A binder for this site on a bacterial DUF1854 domain-containing protein faces a mixed chemical problem. Aromatic and aliphatic side chains lie among arginines, glutamates and loops with exposed backbone. Covering nonpolar surface is generally favorable, whereas taking water from a polar group has a cost.

Target sequence: MENLKTEKKKDELLDDDIPALDDRRESVPLTQDNAVFTKSAGGLISLDLTHEDGEHELFERVAVFRAFPITAPDEFLSVREVSVIKNERGQEIGMIRYMSDFDESTQHLFLEELDRRYFTPEIKKINSVKEKFGYSYWDCDTTAGHTVFVLNNPFSNIRTLIDGRVFINDIDGNCFSVPEPKKLDPASYRKIEIYL

Starting minibinder, 80 residues: GLKLGIEIIREGIKNLDEEDRNDLSALVDEYEKTGDAKSIVRKAKALKAIKEAQLEKGYKYALFETIDFMIQKFEDEIYN

Predicted complex (target, then binder):
């Protein structure tokens, strides 16, 4: 229950109505001076964190997230413990200001996880769009190959950013992009144009 | 901690248009005065819904990424 390493001696003995397990982690800047990331067996990312007092803390598995996945994908990376509760993020260990603050081998560790987590194939061609039973079926050639994806409402699931980039979310939660819709071939452009 | 998270939120705010910068800065300023992370999460979620309802064309990814990061950081303060 309570497992603080240092101090838990205020009212702990006489006042148990405060079940505050004060093991909250203070998120810190992570740099090459205090953080060593390695790839463990099975392709997981491990972290050896050196605290300000010189003590090392080993995390056998950490997860890496982007704070701004679309507008600043290589800055402000959140590094978290892996939660034992599905669909919940663990406590944040720290933040990386720039991915480029780490050497190239470490950047590759981050990119392997981030590319998987934020997988967004680019649409190169729209072969057909068909409406069936209230769904919209999109047959496309993408940078990840030929695929057919389904939208329940293209007007709400095709989103054009202010800078002109287009993102599409399908019913399964997959994300696709059209970085420059005006550079699509004319037939493809006509199929998406009314949703832009 | 949250001090670092607020610094990052303010960096994201710099990329927004003036109206959105003012709205989000007001929430961060309120937290710095009150320390009430639960109130800020509630207000940020309400602001997000308002901004989503007001969209005409052009999804404002910078705005919504910044609001989502703000909510995440203040929820960390509440529940971590």
């Amino acid at each position: 229950m309570e497992n603080l390493k240092t101090e838990k001696k205020k009212d702990e003995l006489l006042d148990d109505d405060i079940p505050a397990l004060d093991d909250r982690r203070e998120s810190v800047p992570l740099t090459q001076d205090n953080a060593v990331f390695t790839k463990s067996a099975g392709g997981l990312i491990s972290l050896d964190l050196t605290h300000e007092d010189g003590e090392h803390e080993l995390f056998e598995r950490v997860a890496v997230f982007r704070a701004f996945p679309i507008t600043a994908p290589d800055e402000f990376l959140s590094v978290r413990e892996v939660s034992v509760i599905k669909n919940e993020r663990g406590q944040e260990i720290g933040m990386i200001r720039y991915m480029s603050d780490f050497d190239e081998s470490t950047q590759h560790l981050f990119l392997e996880e981030l590319d998987r987590r934020y997988f967004t194939p680019e649409i190169k061609k729209i072969n057909s769009v068909k409406e069936k039973f209230g769904y919209s079926y999109w047959d496309c050639d993408t940078t990840a190959g030929h695929t057919v994806f389904v939208l329940n409402n293209p007007f709400s699931n095709i989103r054009t950013l202010i800078d002109g980039r287009v993102f599409i979310n399908d019913i399964d939660g997959n994300c696709f992009s059209v970085p420059e819709p005006k550079k699509l071939d004319p037939a493809s452009y006509r199929k998406i144009e009314i949703y832009l | 901690g949250l001090k670092l998270g607020i610094e990052i939120i303010r960096e994201g705010i710099k990329n927004l248009d003036e109206e959105d910068r003012n709205d989000l800065s007001a929430l961060v300023d309120e937290y710095e005065k009150t320390g009430d992370a639960k109130s800020i999460v509630r207000k940020a979620k309400a602001l997000k819904a308002i901004k989503e309802a007001q969209l005409e064309k052009g999804y404002k990814y910078a705005l919504f990424e910044t609001i989502d990061f703000m909510i995440q950081k203040f929820e960390d303060e509440i529940y971590n």

Helices 1 and 4 of the binder, with the loop before helix 4, form most of the starting interface. Each step mutates the current lead, the best binder so far. All structures and effects here come from computation, with none measured in an experiment.

## Step 1: Positions 58 and 59

The binder receives alanine in place of Gly58 and lysine in place of Tyr59. The glycine grazes target residues 160 to 162, while the tyrosine rests on target Arg159 and shares a backbone hydrogen bond with Thr160. Predicted binding is reduced.

The binder shifts, bringing Ala58 against target Ile171, and Lys59 keeps neither of the tyrosine's interactions. That loss probably outweighs the new contact.

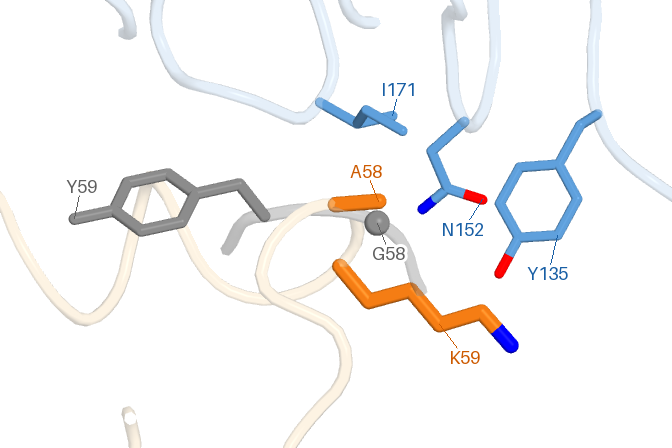
Alanine in place of Gly58 and lysine in place of Tyr59 near target Tyr135, Asn152 and Ile171, with old side chains gray, new ones orange and target residues blue. Throughout, dashed lines are the polar contacts of just the one model drawn; the text goes by what most predictions agree on, which may be fewer bonds.

## Step 2: Positions 62, 65 and 77

Next come glycine in place of Ala62, glutamine in place of Glu65 and valine in place of Glu77. Ala62 and Glu77 hardly reach the target, but Glu65 hydrogen-bonds to the backbone of target Ile70 and Thr71 and to the Thr71 side chain. The modelled interaction gets weaker.

Gln65 keeps the backbone bonds but loses the side-chain bond, a possible cause, although Val77 gains a backbone bond to target Arg24.

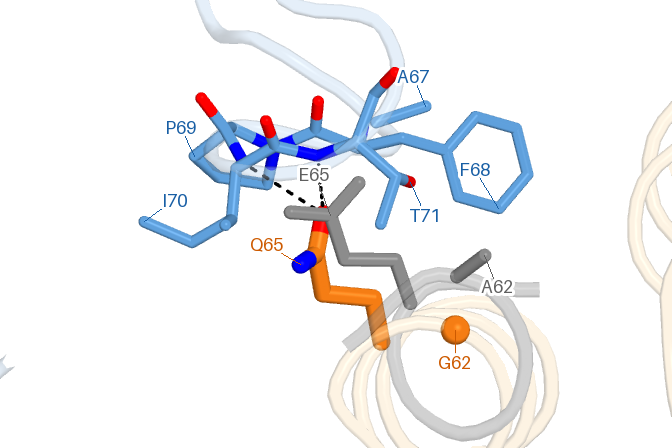
Glutamine in place of Glu65 and glycine in place of Ala62, beside target Ala67 to Thr71.

## Step 3: Position 2

Phenylalanine goes in place of Leu2, which has no lasting contact with the target. This variant is predicted to bind worse.

The ring finds no partner either, and binder Gly1 loses its backbone hydrogen bond to target Glu26, suggesting an indirect effect.

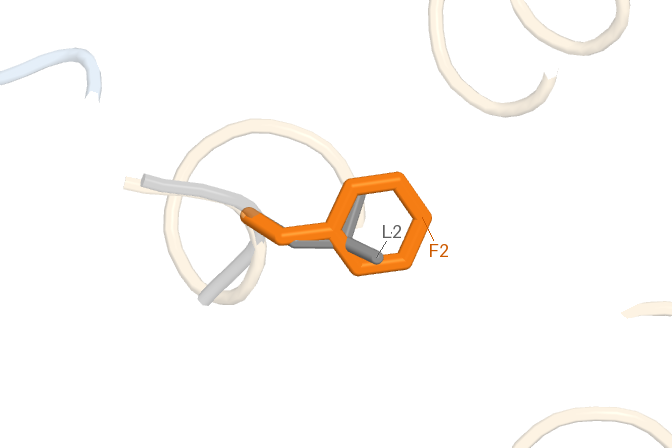
Phenylalanine in place of Leu2, with no target residue near enough to draw.

## Step 4: Positions 4, 8 and 72

The mutations are isoleucine in place of Leu4, serine in place of Ile8 and glycine in place of Gln72. Together, Leu4 and Ile8 cover target Val28, Pro29, Phe68, Phe76 and Met95, and Gln72 hydrogen-bonds to target Arg89. Predicted binding is greatly reduced.

The binder can no longer be placed reliably. Serine would cover a nonpolar patch poorly and glycine may loosen helix 4, but the effects cannot be separated.

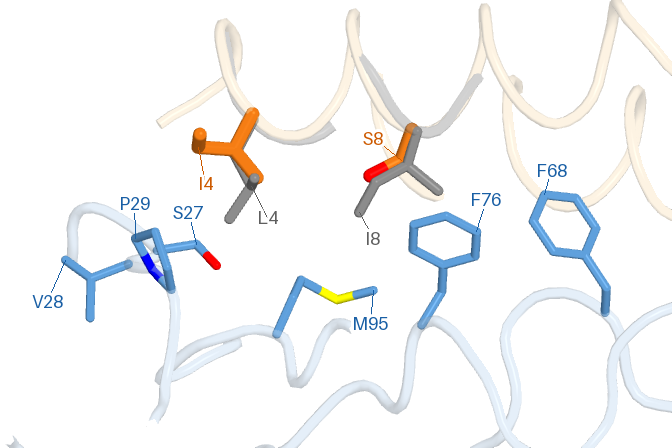
Isoleucine in place of Leu4 and serine in place of Ile8, overlaid on the earlier pose near target Val28, Pro29, Phe68, Phe76 and Met95.

## Step 5: Positions 59, 72 and 77

This step puts phenylalanine in place of Tyr59, leucine in place of Gln72 and tyrosine in place of Glu77. The old residues respectively lean on target Arg159, bond to Arg89 and brush Arg24. The variant is predicted to bind more tightly and becomes the current lead.

Phe59 preserves the tyrosine's contacts, Leu72 only skims target Arg80 and Arg89, and Tyr77 has no stable partner. These contacts do not explain the gain.

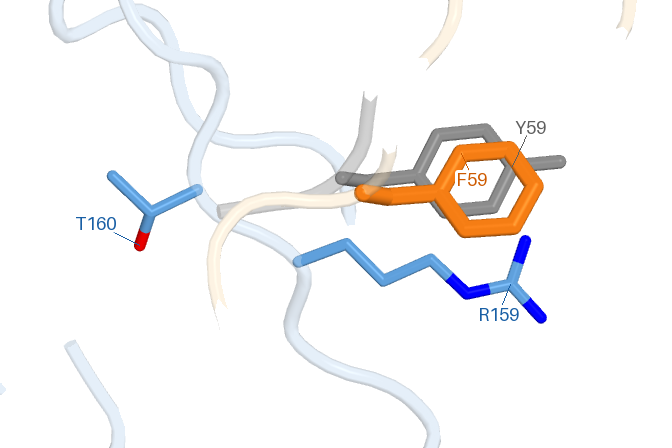
Phenylalanine in place of Tyr59, with target Arg159 and Thr160.

## Step 6: Positions 66 and 72

Serine goes in place of Thr66, which grazes target Phe68, and valine in place of Leu72, which skims target Arg80 and Arg89. The modelled interaction gets much weaker.

Those light contacts persist, but binder Leu4 leaves target Val28 and binder Glu11 leaves target Phe76. Valine favors helices less than leucine does, so a disturbance of helix 4 may spread to helix 1.

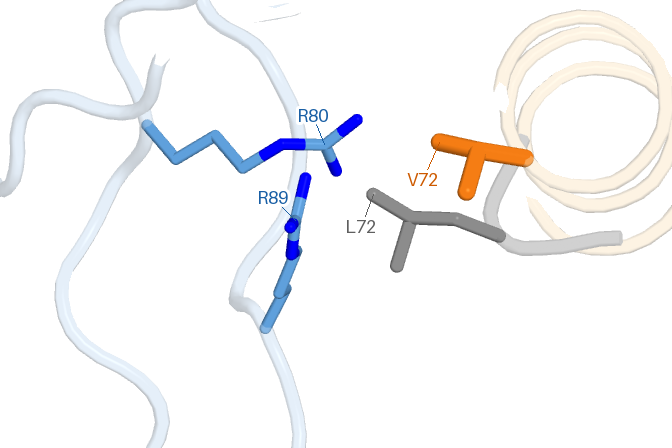
Valine in place of Leu72, with target Arg80 and Arg89.

## Step 7: Position 62

The mutation is glutamine in place of Ala62, which just reaches target Thr71. Predicted binding is essentially unchanged, and the current lead stays.

In a shifted pose, Gln62 lies against Thr71 and binder Asn80 gains a backbone hydrogen bond to target Gln91. Added contacts need not bring a net benefit.

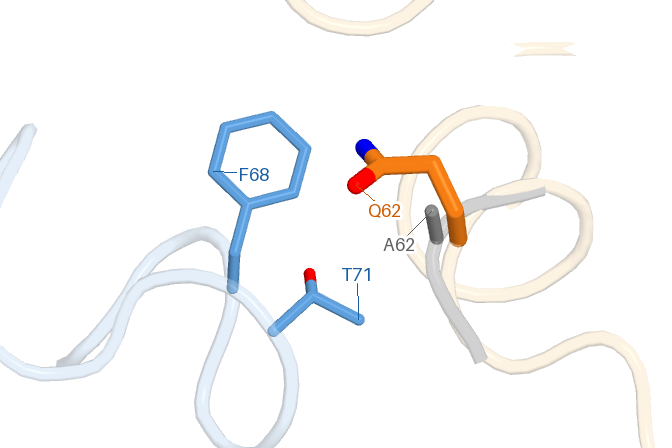
Glutamine in place of Ala62, with target Phe68 and Thr71.

## Step 8: Positions 31 and 62

The binder takes valine in place of Tyr31, a helix 2 residue without a regular target partner, and serine in place of Ala62, near target Thr71. The result is inferior by the score.

Ser62 still only brushes Thr71. The pose moves, pressing binder Glu65 against that threonine and breaking the bond from binder Gly1 to target Glu26. Removing the tyrosine ring might alter the binder's own packing.

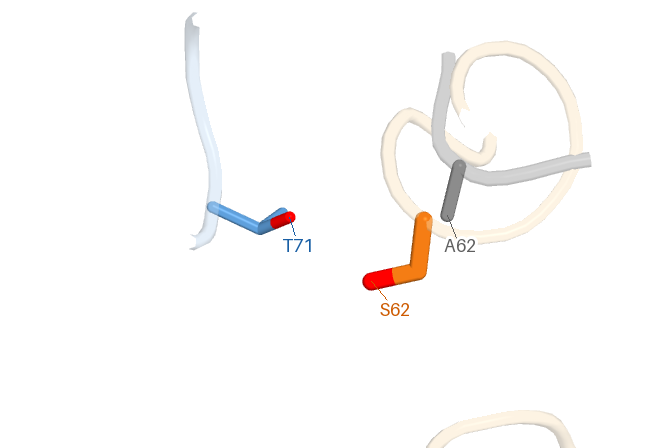
Serine in place of Ala62, beside target Thr71.

## Step 9: Positions 4, 31 and 59

This variant carries serine in place of Leu4, glutamate in place of Tyr31 and tyrosine in place of Phe59. Leu4 covers target Val28, Pro29 and Met95, Tyr31 is off the interface, and Phe59 rests on target Arg159. It is predicted to bind far more weakly.

Ser4 holds no contact, and Tyr59 keeps Arg159 but lacks the backbone bond to target Thr160. Losing leucine's nonpolar cover plausibly contributes, though it is not tested alone.

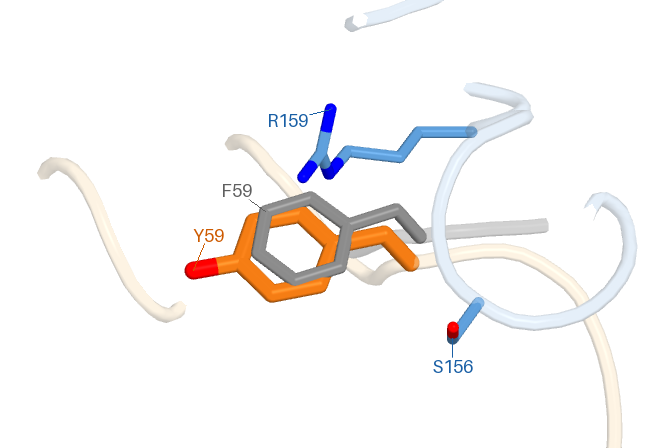
Tyrosine in place of Phe59 near target Ser156 and Arg159, with the old binder overlaid on the new pose.

## Step 10: Position 12

Valine goes in place of Gly12, a helix 1 residue that scarcely meets target Phe68. Predicted binding is improved, and Val12 joins the current lead.

The valine lies against target Phe68 and Phe76, probably filling a nonpolar gap that glycine leaves open. The binder also shifts, and its Glu11 trades contact with Phe76 for a salt bridge to target Arg97, a more natural partner for a carboxylate.

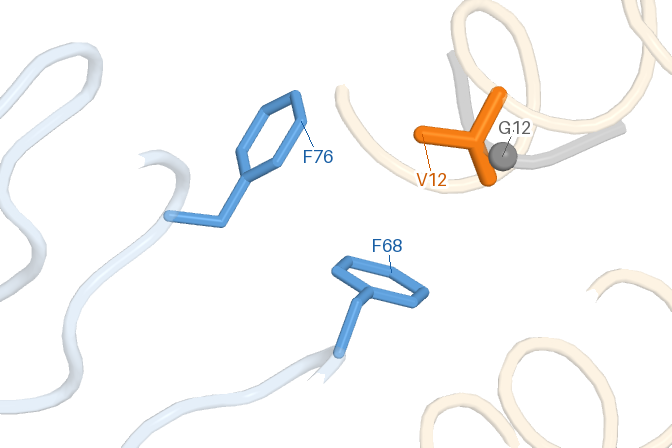
Valine in place of Gly12, with target Phe68 and Phe76.

## Step 11: Position 65

Here the binder has methionine in place of Glu65, which touches target Phe68 and Ile70 and hydrogen-bonds to Ile70 and Thr71. Predicted binding is sharply reduced.

Met65 covers target Phe68, Pro69 and Ile70 but makes none of the hydrogen bonds. Gains elsewhere, including a salt bridge from binder Asp76 to target Arg89, do not compensate. This target loop appears to need oxygen acceptors for its polar groups.

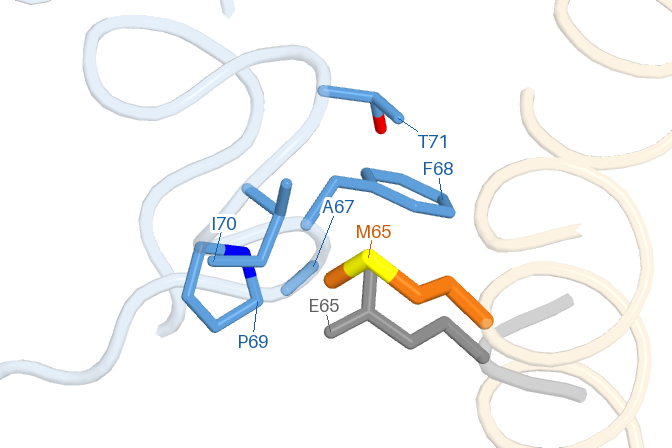
Methionine in place of Glu65, beside target Ala67 to Thr71.

## Step 12: Positions 65 and 73

The mutations are isoleucine in place of Glu65, the partner of that loop, and arginine in place of Lys73, which forms a salt bridge with target Glu92. The variant is far inferior by the score.

No dependable pose emerges. Arginine keeps the positive charge, so the missing carboxylate is the likelier cause.

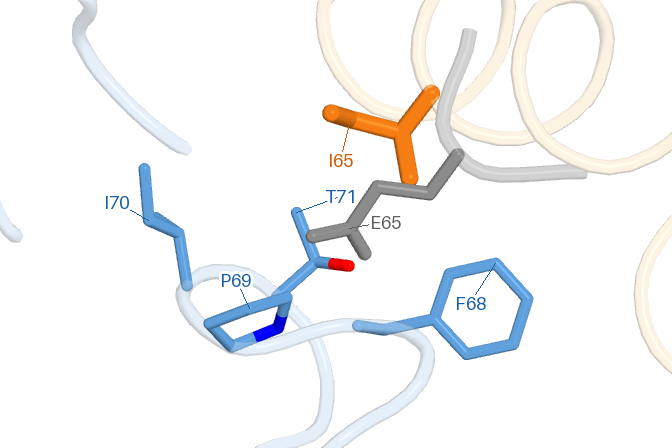
Isoleucine in place of Glu65, with target Phe68 to Thr71.

## Step 13: Positions 8 and 58

Phenylalanine goes in place of Ile8, which contacts target Phe76 and Met95, and proline in place of Gly58, which grazes target Thr160. The modelled interaction gets stronger, and both mutations enter the current lead.

Phe8 meets the same partners with a larger surface, and Pro58 reaches target Ile162. Binder Tyr61 gains target Phe167, while binder Leu4 loses Met95. Fuller nonpolar contact and a stiffer loop could each contribute.

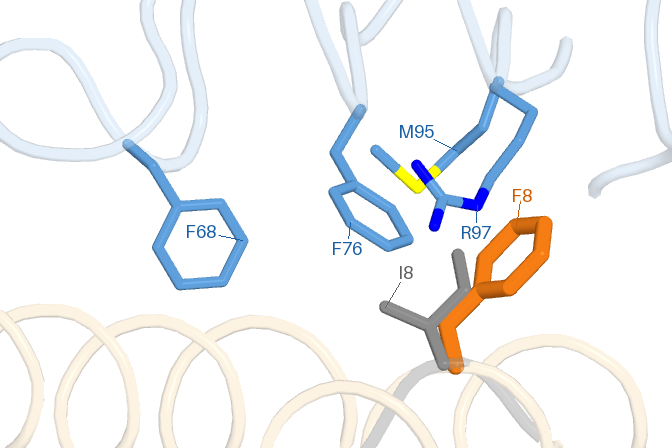
Phenylalanine in place of Ile8, with target Phe68, Phe76, Met95 and Arg97.

## Step 14: Positions 65 and 73

The binder receives leucine in place of Glu65, which bonds to target Ile70 and Thr71, and isoleucine in place of Lys73, which pairs with target Glu92. It is predicted to bind much worse.

The complex is too uncertain for contacts to be read. Neither new side chain can form a hydrogen bond or salt bridge, which may account for the loss.

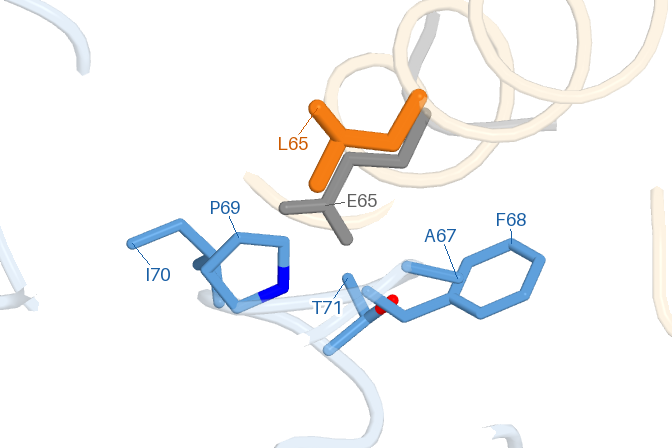
Leucine in place of Glu65, overlaid on the earlier pose beside target Ala67 to Thr71.

## Step 15: Positions 57 and 65

This step puts tyrosine in place of Lys57, which lies against target Leu196, and valine in place of Glu65, at target Ile70 and Thr71. Predicted binding is greatly reduced.

Again the binder's placement is unresolved. The tyrosine's effect is unknown, but the result fits a need for glutamate's hydrogen bonds.

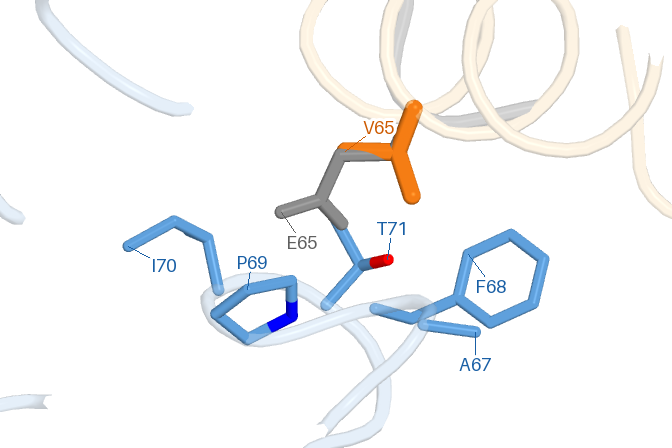
Valine in place of Glu65, overlaid on the earlier pose beside target Ala67 to Thr71.

## Step 16: Position 61

Phenylalanine goes in place of Tyr61, which sits among target Ile70, Arg159, Leu161 and Phe167. Predicted binding is about the same, so the current lead keeps tyrosine.

Phe61 has the same neighbors, suggesting that the ring does the work and the hydroxyl adds little.

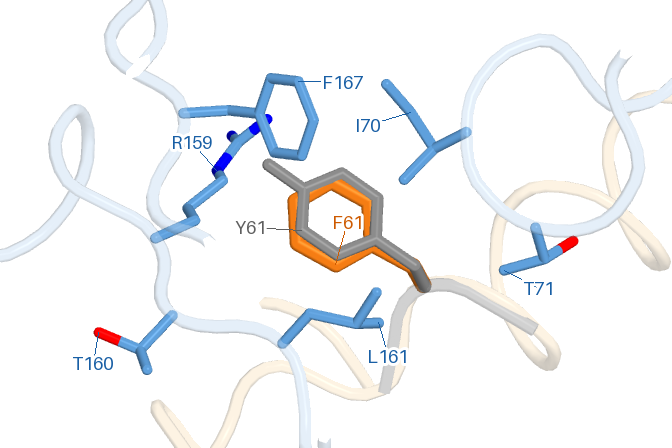
Phenylalanine in place of Tyr61, with target Ile70, Arg159, Leu161 and Phe167.

## Step 17: Positions 1, 58 and 59

The variant has serine in place of Gly1, glycine in place of Pro58 and tyrosine in place of Phe59. The old residues respectively brush target Glu26, cover Ile162 and engage Arg159 and Thr160. It is predicted to bind more weakly.

Ser1 makes a backbone hydrogen bond to Glu26 and Tyr59 keeps the phenylalanine's contacts, but Gly58 loses Ile162. Less contact and a looser loop are plausible reasons.

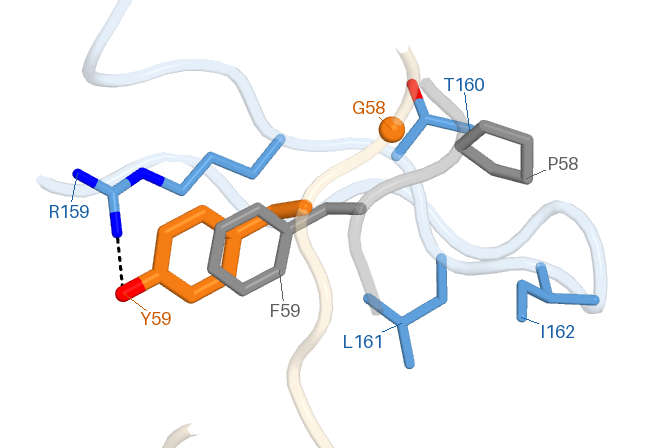
Tyrosine in place of Phe59 and glycine in place of Pro58, with target Arg159 to Ile162.

## What the target wants

The best design comes from step 13 and is predicted to bind far better than the start, with a confidently modelled interface. It carries the new residues Phe8, Val12, Pro58, Phe59, Leu72 and Tyr77.

Final sequence: GLKLGIEFIREVIKNLDEEDRNDLSALVDEYEKTGDAKSIVRKAKALKAIKEAQLEKPFKYALFETIDFMILKFEDYIYN

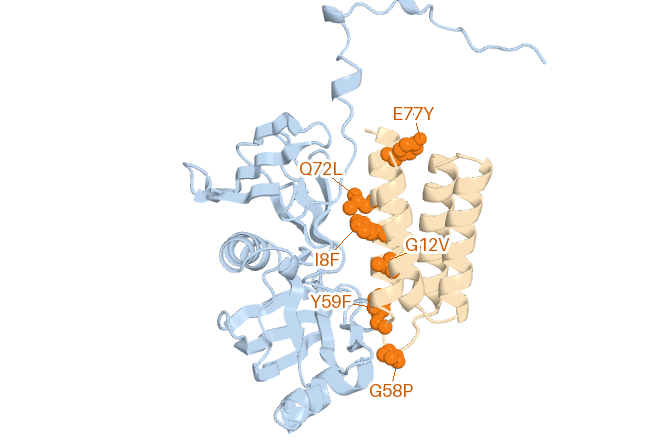
The final complex, with the target pale blue, the binder pale orange and side chains that differ from the start as orange spheres.

The predictions favor glutamate at binder position 65, accepting hydrogen bonds from target Ile70 and Thr71. Every variant lacking it fares worse, although only methionine is tested alone. They also favor nonpolar side chains on helix 1: Leu4 over target Val28 and Pro29, Phe8 over target Phe76 and Met95, and Val12 over target Phe68 and Phe76. Binder Phe69, never mutated, extends this cover.

Near target residues 159 to 162, the favored binder has proline at 58, phenylalanine at 59 and either tyrosine or phenylalanine at 61, though the evidence for 58 and 59 comes from combined mutations. Binder Glu11, Lys73 and Asp76 form salt bridges with target Arg97, Glu92 and Arg80, respectively, whose separate value is untested.

The predictions argue against nonpolar residues at 65 and, less directly, against serine at 4 or 8, lysine at 59, and glycine or valine at 72. Overall, they favor filling out the nonpolar contacts while keeping a carboxylate at the target's Ile70 and Thr71.